# A nanobody against a RelE/ParE family toxin

The starting nanobody covers a helical face and neighbouring loop and strand residues of a bacterial type II toxin-antitoxin system RelE/ParE family toxin. This surface mixes leucines and a tyrosine with polar and charged side chains.

Target: MFRCTEIGTIGCQGRDCVTGKIVRVLFYRTANGREPVKEWLLSLSKDDRSLIGTDLKTVEYGWPLGMPLVRGFSGKANSDLWEVRSDLSGGRIARVIFTMFRGDMVLLNGFIKKTQRTPDQELKKARDRKKDLV

Starting binder: QVQLVESGGGLVQVGGSLRLSCVVSGSIPSHYNMGWYRQAPGKRREMVADIMGRGRKLYAGSVKGRFTISRDNAKKTSYLQMNNVKPEDTGVYYCRLISGDLYWGQGTQVTVSS

This is the structural model for those sequences.
Amino acid sequence: MFRCTEIGTIGCQGRDCVTGKIVRVLFYRTANGREPVKEWLLSLSKDDRSLIGTDLKTVEYGWPLGMPLVRGFSGKANSDLWEVRSDLSGGRIARVIFTMFRGDMVLLNGFIKKTQRTPDQELKKARDRKKDLV
Amino acid sequence: QVQLVESGGGLVQVGGSLRLSCVVSGSIPSHYNMGWYRQAPGKRREMVADIMGRGRKLYAGSVKGRFTISRDNAKKTSYLQMNNVKPEDTGVYYCRLISGDLYWGQGTQVTVSS
């Protein structure tokens, strides 16, 4: 059995340990204590939630990553925003928009669409929530 | 108990080819992502390639166009085809699986000789 036993760097040193989780995944929380992305995930079918969760965990352990799994957005207003893109059944694509905040991956918004383009309203929602993190 | 077993490593000449395999044993959920990471002496482990459960593939820039990741879900196996290898490809290659939990293989050595 292979294990990691050291601390300090992002990963294991000197024992062929693999790099562990580099960042934490956190849910955005409103002033009222609600976590909209968590609630959205729990509203999904078990199959959809499992696919999205597996991809989120893949990003969590492998960050930074790029297309086709993770995409950034153009424009100054969207700096520091990314989305995880998960293929679901029926040609649907789940998108989870996140930012990096104090070294953690904060999930800001989630939605499922068949289209490739992220709707402006979903991106605006993520921008507004990002501002709340200060 | 989930175990990942890598095979196919060894010595390969610059410009040559090598195929790595990773077989998953044990019981895992139906949705899982597989990948290959590598570590050279004195360096951090780095992503080489990932393949999602529904077939999307990711590659490190340093291997794109030379390496191909694939998977055979019936055999619970991932493959890394390494073509046109370079000295900087030398290292221990680790299979990684994510399915709720994270699993790593023990690694297989790849050595590129000039």

All structures and binding effects here are predictions, not measurements. Numbering is sequential along each chain, not by an antibody scheme. Each variant carries substitutions in the binder and is compared with the template, the best design so far.

## 1. I98Q

I98Q ranks far worse. In CDR3, I98 rests against target K57, T58 and Y61, whereas glutamine keeps only K57 and the binder shifts. A polar, flexible side chain probably suits this helical surface less than a branched hydrophobic one.

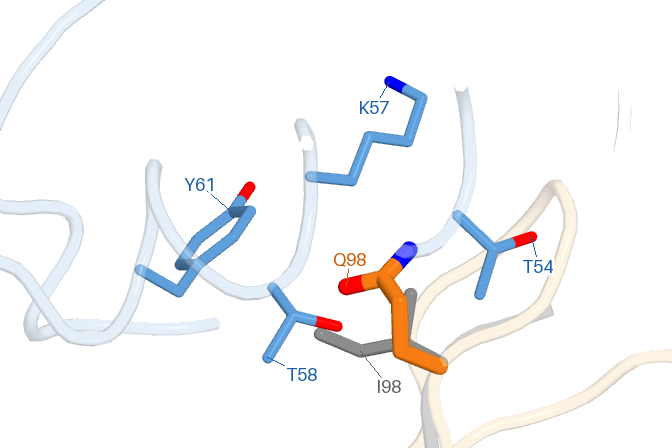
I98Q beside target T54, K57, T58 and Y61, with the old side chain gray, the new one orange and target residues blue. These views use one predicted model apiece and draw its polar contacts as dashes; the discussion ignores those that don't recur across predictions.

## 2. K57P/L58F/I98A

Computed binding drops sharply with K57P/L58F/I98A. In the template, binder K57 in CDR2 grazes target P68, while binder L58 lies against target L65, P68 and L69. The variant has no reliable placement, so the loss cannot be traced to one substitution.

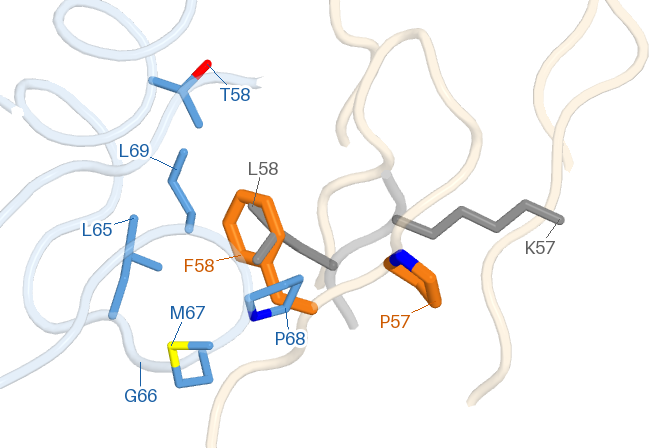
L58F and K57P near target L65, P68 and L69.

## 3. R54Y/I98M/D101Y

R54Y/I98M/D101Y is expected to reduce affinity greatly. Besides I98, it replaces CDR2's R54, which meets target L51 and D87, and CDR3's D101, which skims target K57. The modelled complex is too uncertain to show what the replacements do.

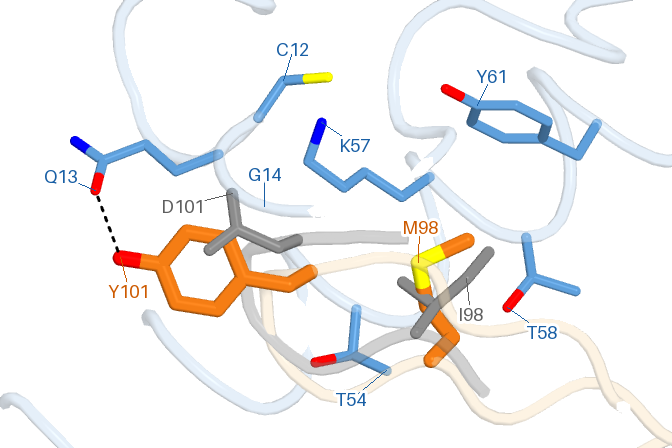
I98M and D101Y near target K57, T58 and Y61.

## 4. R54I/R56Q/L58I

The CDR2 variant R54I/R56Q/L58I ranks far worse. Binder R56 forms a salt bridge with target D87 and hydrogen bonds to the target backbone at P68 and R85; neutral glutamine retains only packing against P68. Meanwhile, I54 loses target L51, and I58 loses target L65 and P68. Any of these losses could contribute.

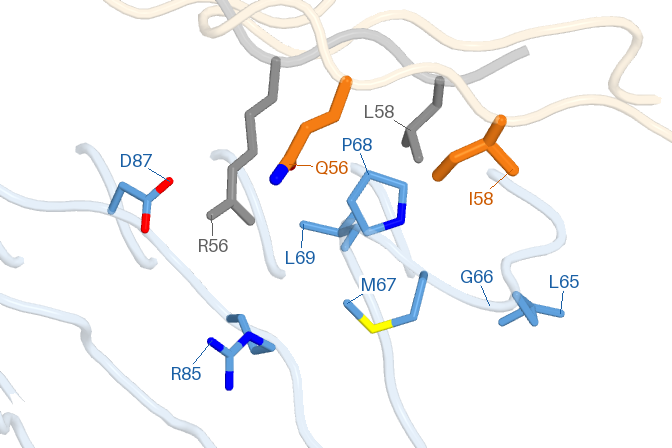
R56Q and L58I with target L65, P68, L69, R85 and D87.

## 5. L102F

L102F is expected to hurt. This CDR3 position keeps its contact with target Y61, and the ring also reaches target T19 as the binder shifts. The added contact brings no net benefit, perhaps because a rigid ring fits less easily here.

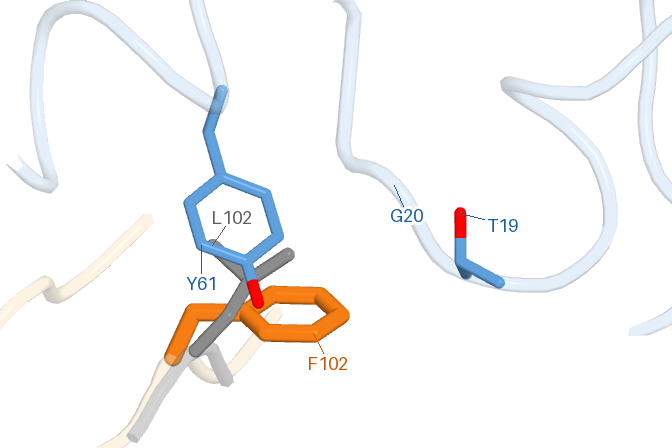
L102F beside target T19, G20 and Y61.

## 6. I98P

With I98P, computed binding falls steeply. No dependable complex emerges to compare with isoleucine's packing against the target helix. Proline restricts the backbone and removes its amide hydrogen, which may distort CDR3.

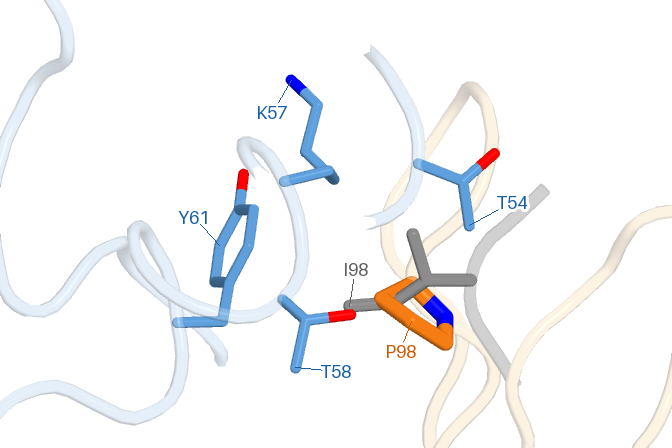
I98P facing target T54, K57, T58 and Y61.

## 7. R54L

R54L is expected to enhance affinity, and this variant becomes the template. Leucine keeps arginine's contacts with target L51 and D87 and adds target L88. A nonpolar side chain plausibly suits these two leucines, enough to offset a shift in which binder R56 loses packing against target D87, and binder L58 against target L69.

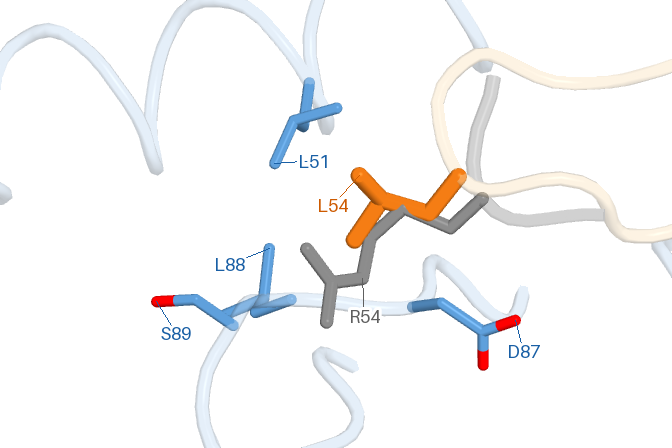
R54L among target L51, D87, L88 and S89.

## 8. H31Y

H31Y leaves computed binding about level and is not kept. In CDR1, histidine touches target D47, S50 and L51, while tyrosine holds D47 and L51. Either ring appears adequate here.

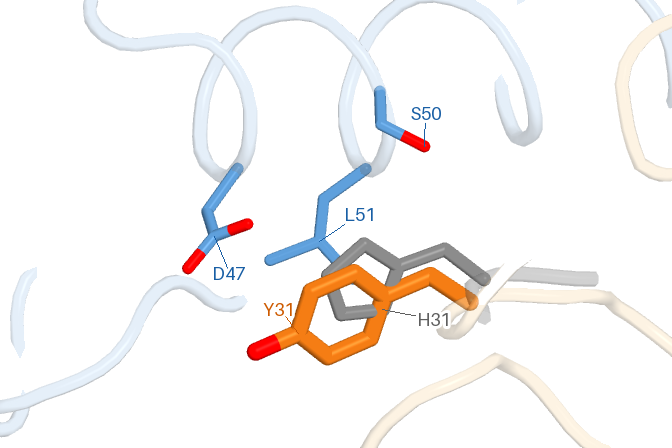
H31Y beside target D47, S50 and L51.

## 9. D50T

D50T ranks worse. Both side chains at this CDR2 position only brush target T58, so direct contacts do not explain the result. The effect may be indirect: the binder shifts, its R96 replaces I98 against target Y61, and its L102 reaches target K57.

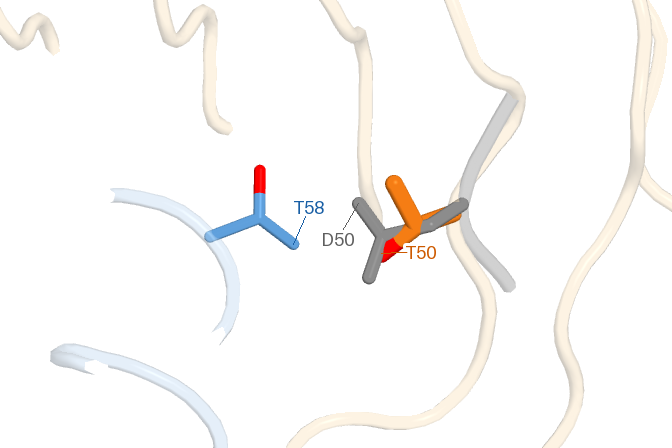
D50T near target T58.

## 10. L54H/I98D/L102M

L54H/I98D/L102M is expected to hurt badly. The binder adopts a different orientation, with H54 losing target D87 and L88 and scarcely reaching L51. M102 still meets target Y61, and D98 forms a salt bridge with target K57. That charge pair apparently cannot make up for the lost hydrophobic packing.

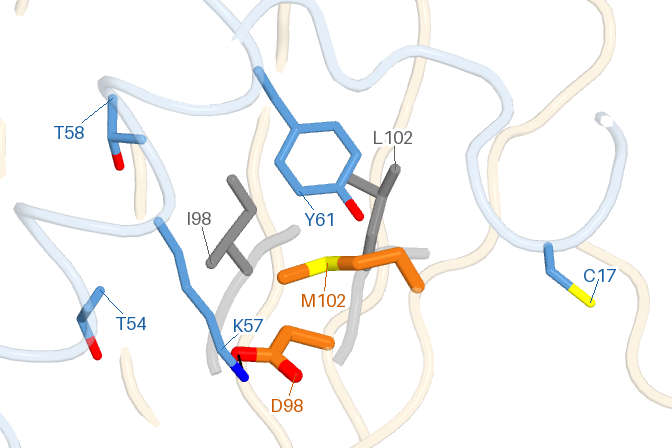
I98D and L102M with target K57, T58 and Y61.

## 11. L54I/G100A/L102F

Computed binding goes far down with L54I/G100A/L102F, and the binder cannot be placed reliably. In the template, the backbone of CDR3's G100 hydrogen bonds to target K57, an arrangement alanine might strain. However, L102F is already unfavorable alone and L54I reshapes a packing residue, so the cause remains open.

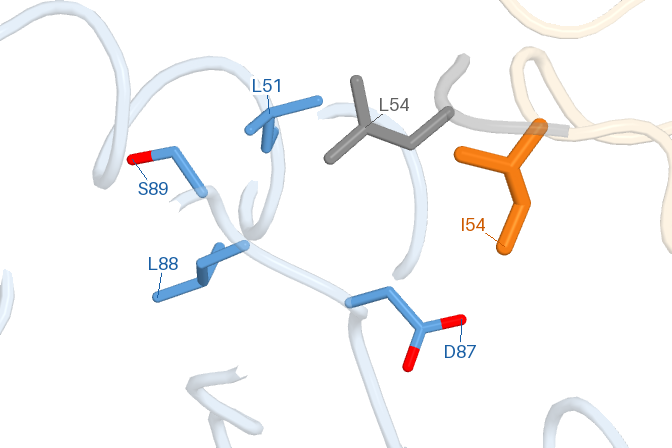
L54I among target L51, D87, L88 and S89.

## 12. I98V

I98V ranks about the same, so isoleucine stays. Valine holds target K57 but gives up T58 and Y61, just as glutamine does. Their different outcomes suggest that hydrophobic, branched character matters more here than those particular contacts.

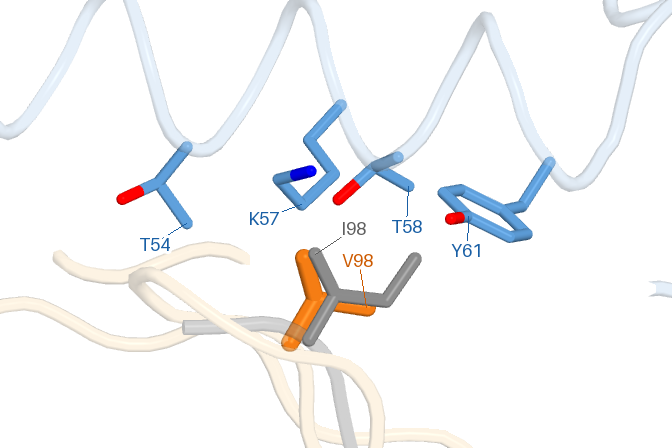
I98V facing target T54, K57, T58 and Y61.

## 13. L102I

Computed binding goes up with L102I, which joins R54L in the template. Both isomers lie against target Y61, but the binder shifts and its framework engages: Y37 hydrogen bonds to the backbone of target Y61, the G42 backbone bonds to target Q13, and M47 meets target L65. Binder I98 loses Y61. Branching nearer the backbone may favor this broader fit.

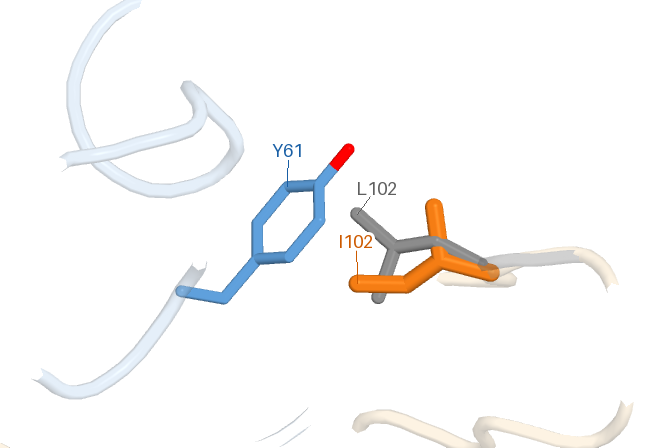
L102I beside target Y61, with the old binder laid onto the new pose.

## 14. M52L/L58G/S99A

M52L/L58G/S99A ranks far worse. Position 52 in CDR2 stays marginal to target D55 and L69, and position 99 in CDR3 loses a faint contact with target T54. Glycine removes L58's packing against target L65, P68 and L69, and the newly gained framework contacts disappear. The missing leucine is the likeliest cause, though this variant does not isolate it.

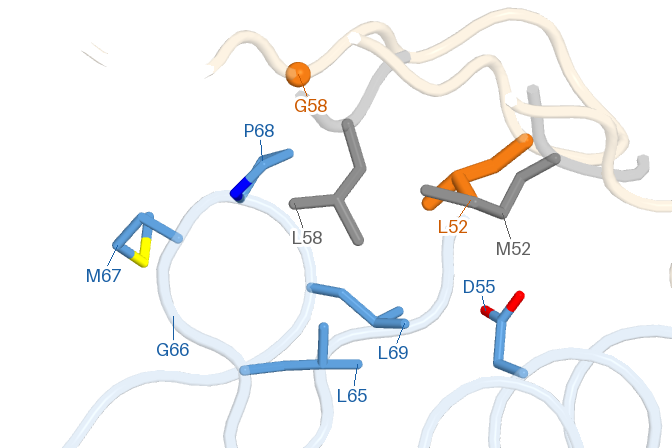
L58G and M52L near target D55, L65, P68 and L69.

## 15. L58G

L58G alone is expected to reduce affinity. Glycine hardly reaches target P68, and binder Y37 and G42 lose their hydrogen bonds to the target. Leucine probably steadies the complex by covering this hydrophobic loop. The penalty is smaller than in variant 14, suggesting that M52L, S99A or both add to it there.

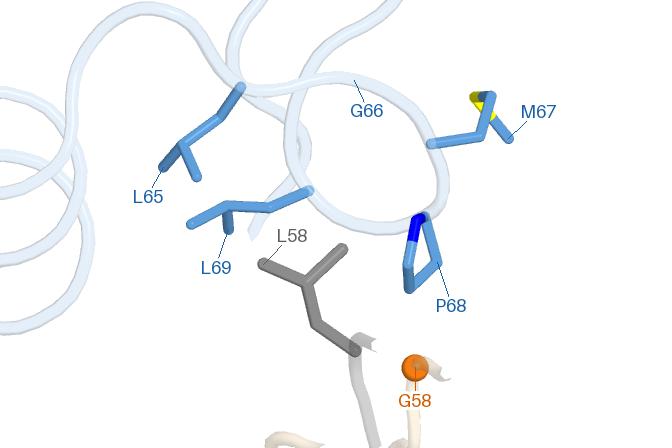
L58G opposite target L65, P68 and L69.

## 16. S99Y

S99Y makes little difference to computed binding and is not carried forward. Serine skims target T54, and tyrosine only brushes target S50 and T54, so the added bulk seems to find little to pack against.

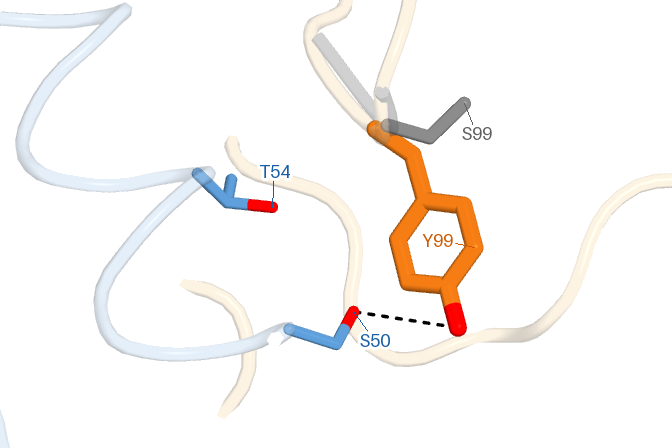
S99Y near target S50 and T54.

## 17. H31F/M52L/S99G

H31F/M52L/S99G is expected to help, and all three substitutions enter the template. F31 keeps histidine's contacts with target D47 and L51, L52 and G99 remain peripheral, and binder L58 loses target L65. These contacts do not explain the gain. Phenylalanine may suit target L51 better, or glycine may relax CDR3, but neither effect is isolated.

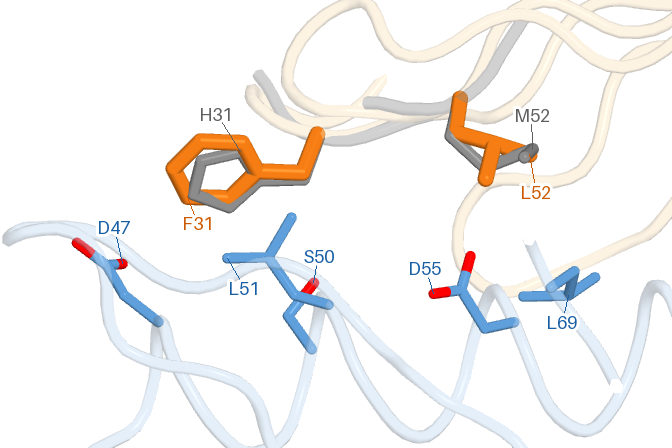
H31F and M52L with target D47, L51, D55 and L69.

## 18. L54M/R56H/L58M

L54M/R56H/L58M sends computed binding sharply down. M54 loses leucine's packing against target L51 and L88 and only grazes D87. H56 trades the salt bridge with target D87 for a hydrogen bond, while M58 keeps target P68 and L69. Binder Y37 and Q39 also lose hydrogen bonds to the target backbone. Poorer packing and the missing charge pair may both contribute.

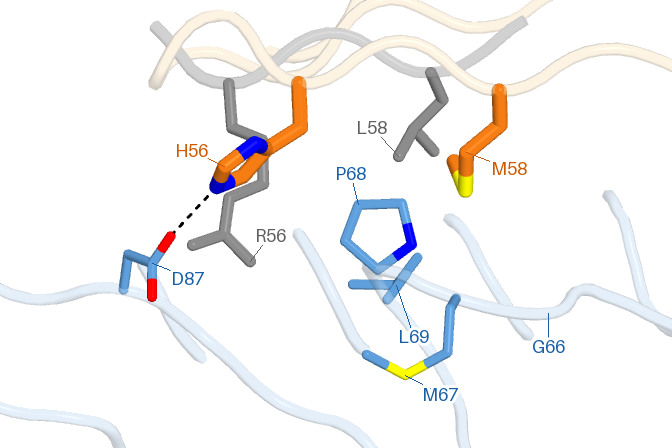
L58M and R56H near target P68, L69 and D87.

## What this target wants from a binder

The best design is variant 17, which carries H31F/M52L/R54L/S99G/L102I. It ranks far better than the start, and its interface is predicted with confidence.

Final binder: QVQLVESGGGLVQVGGSLRLSCVVSGSIPSFYNMGWYRQAPGKRREMVADILGLGRKLYAGSVKGRFTISRDNAKKTSYLQMNNVKPEDTGVYYCRLIGGDIYWGQGTQVTVSS

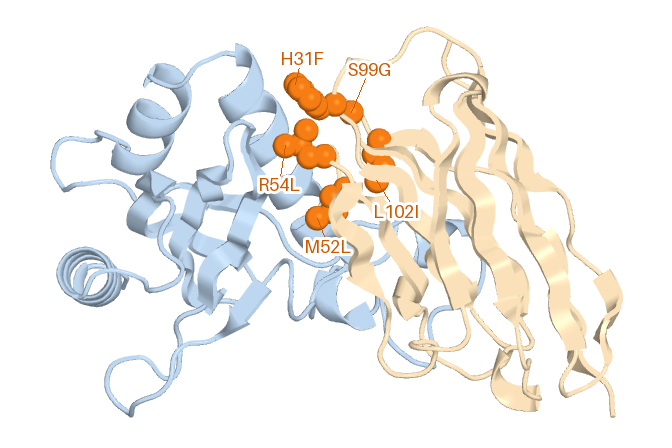
The final complex, with the target pale blue, the binder pale orange and side chains that differ from the start as orange spheres.

The predictions favor aliphatic side chains of particular shapes: leucine at binder position 54 against target L51 and L88, leucine at 58 over target P68 and L69, isoleucine or valine at 98 against target K57, and isoleucine at 102 on target Y61. Position 31 accepts several kinds of ring.

The favored design also retains polar contacts. Binder R56 pairs with target D87, N33 hydrogen bonds to target D55 and T58, and the G100 backbone bonds to target K57, although none of these positions is varied alone. The framework extends the interface, with binder Y37 at target Y61 and G62, and binder Q39, G42, R45, Y94 and W104 along the target's N-terminal region.

The predictions disfavor glutamine or proline at 98, phenylalanine at 102, glycine at 58 and threonine at 50. Combinations replacing R56 or G100 also fare poorly. An extra contact or salt bridge is not enough in itself: the side chain apparently has to fit in a way that keeps the rest of the binder seated.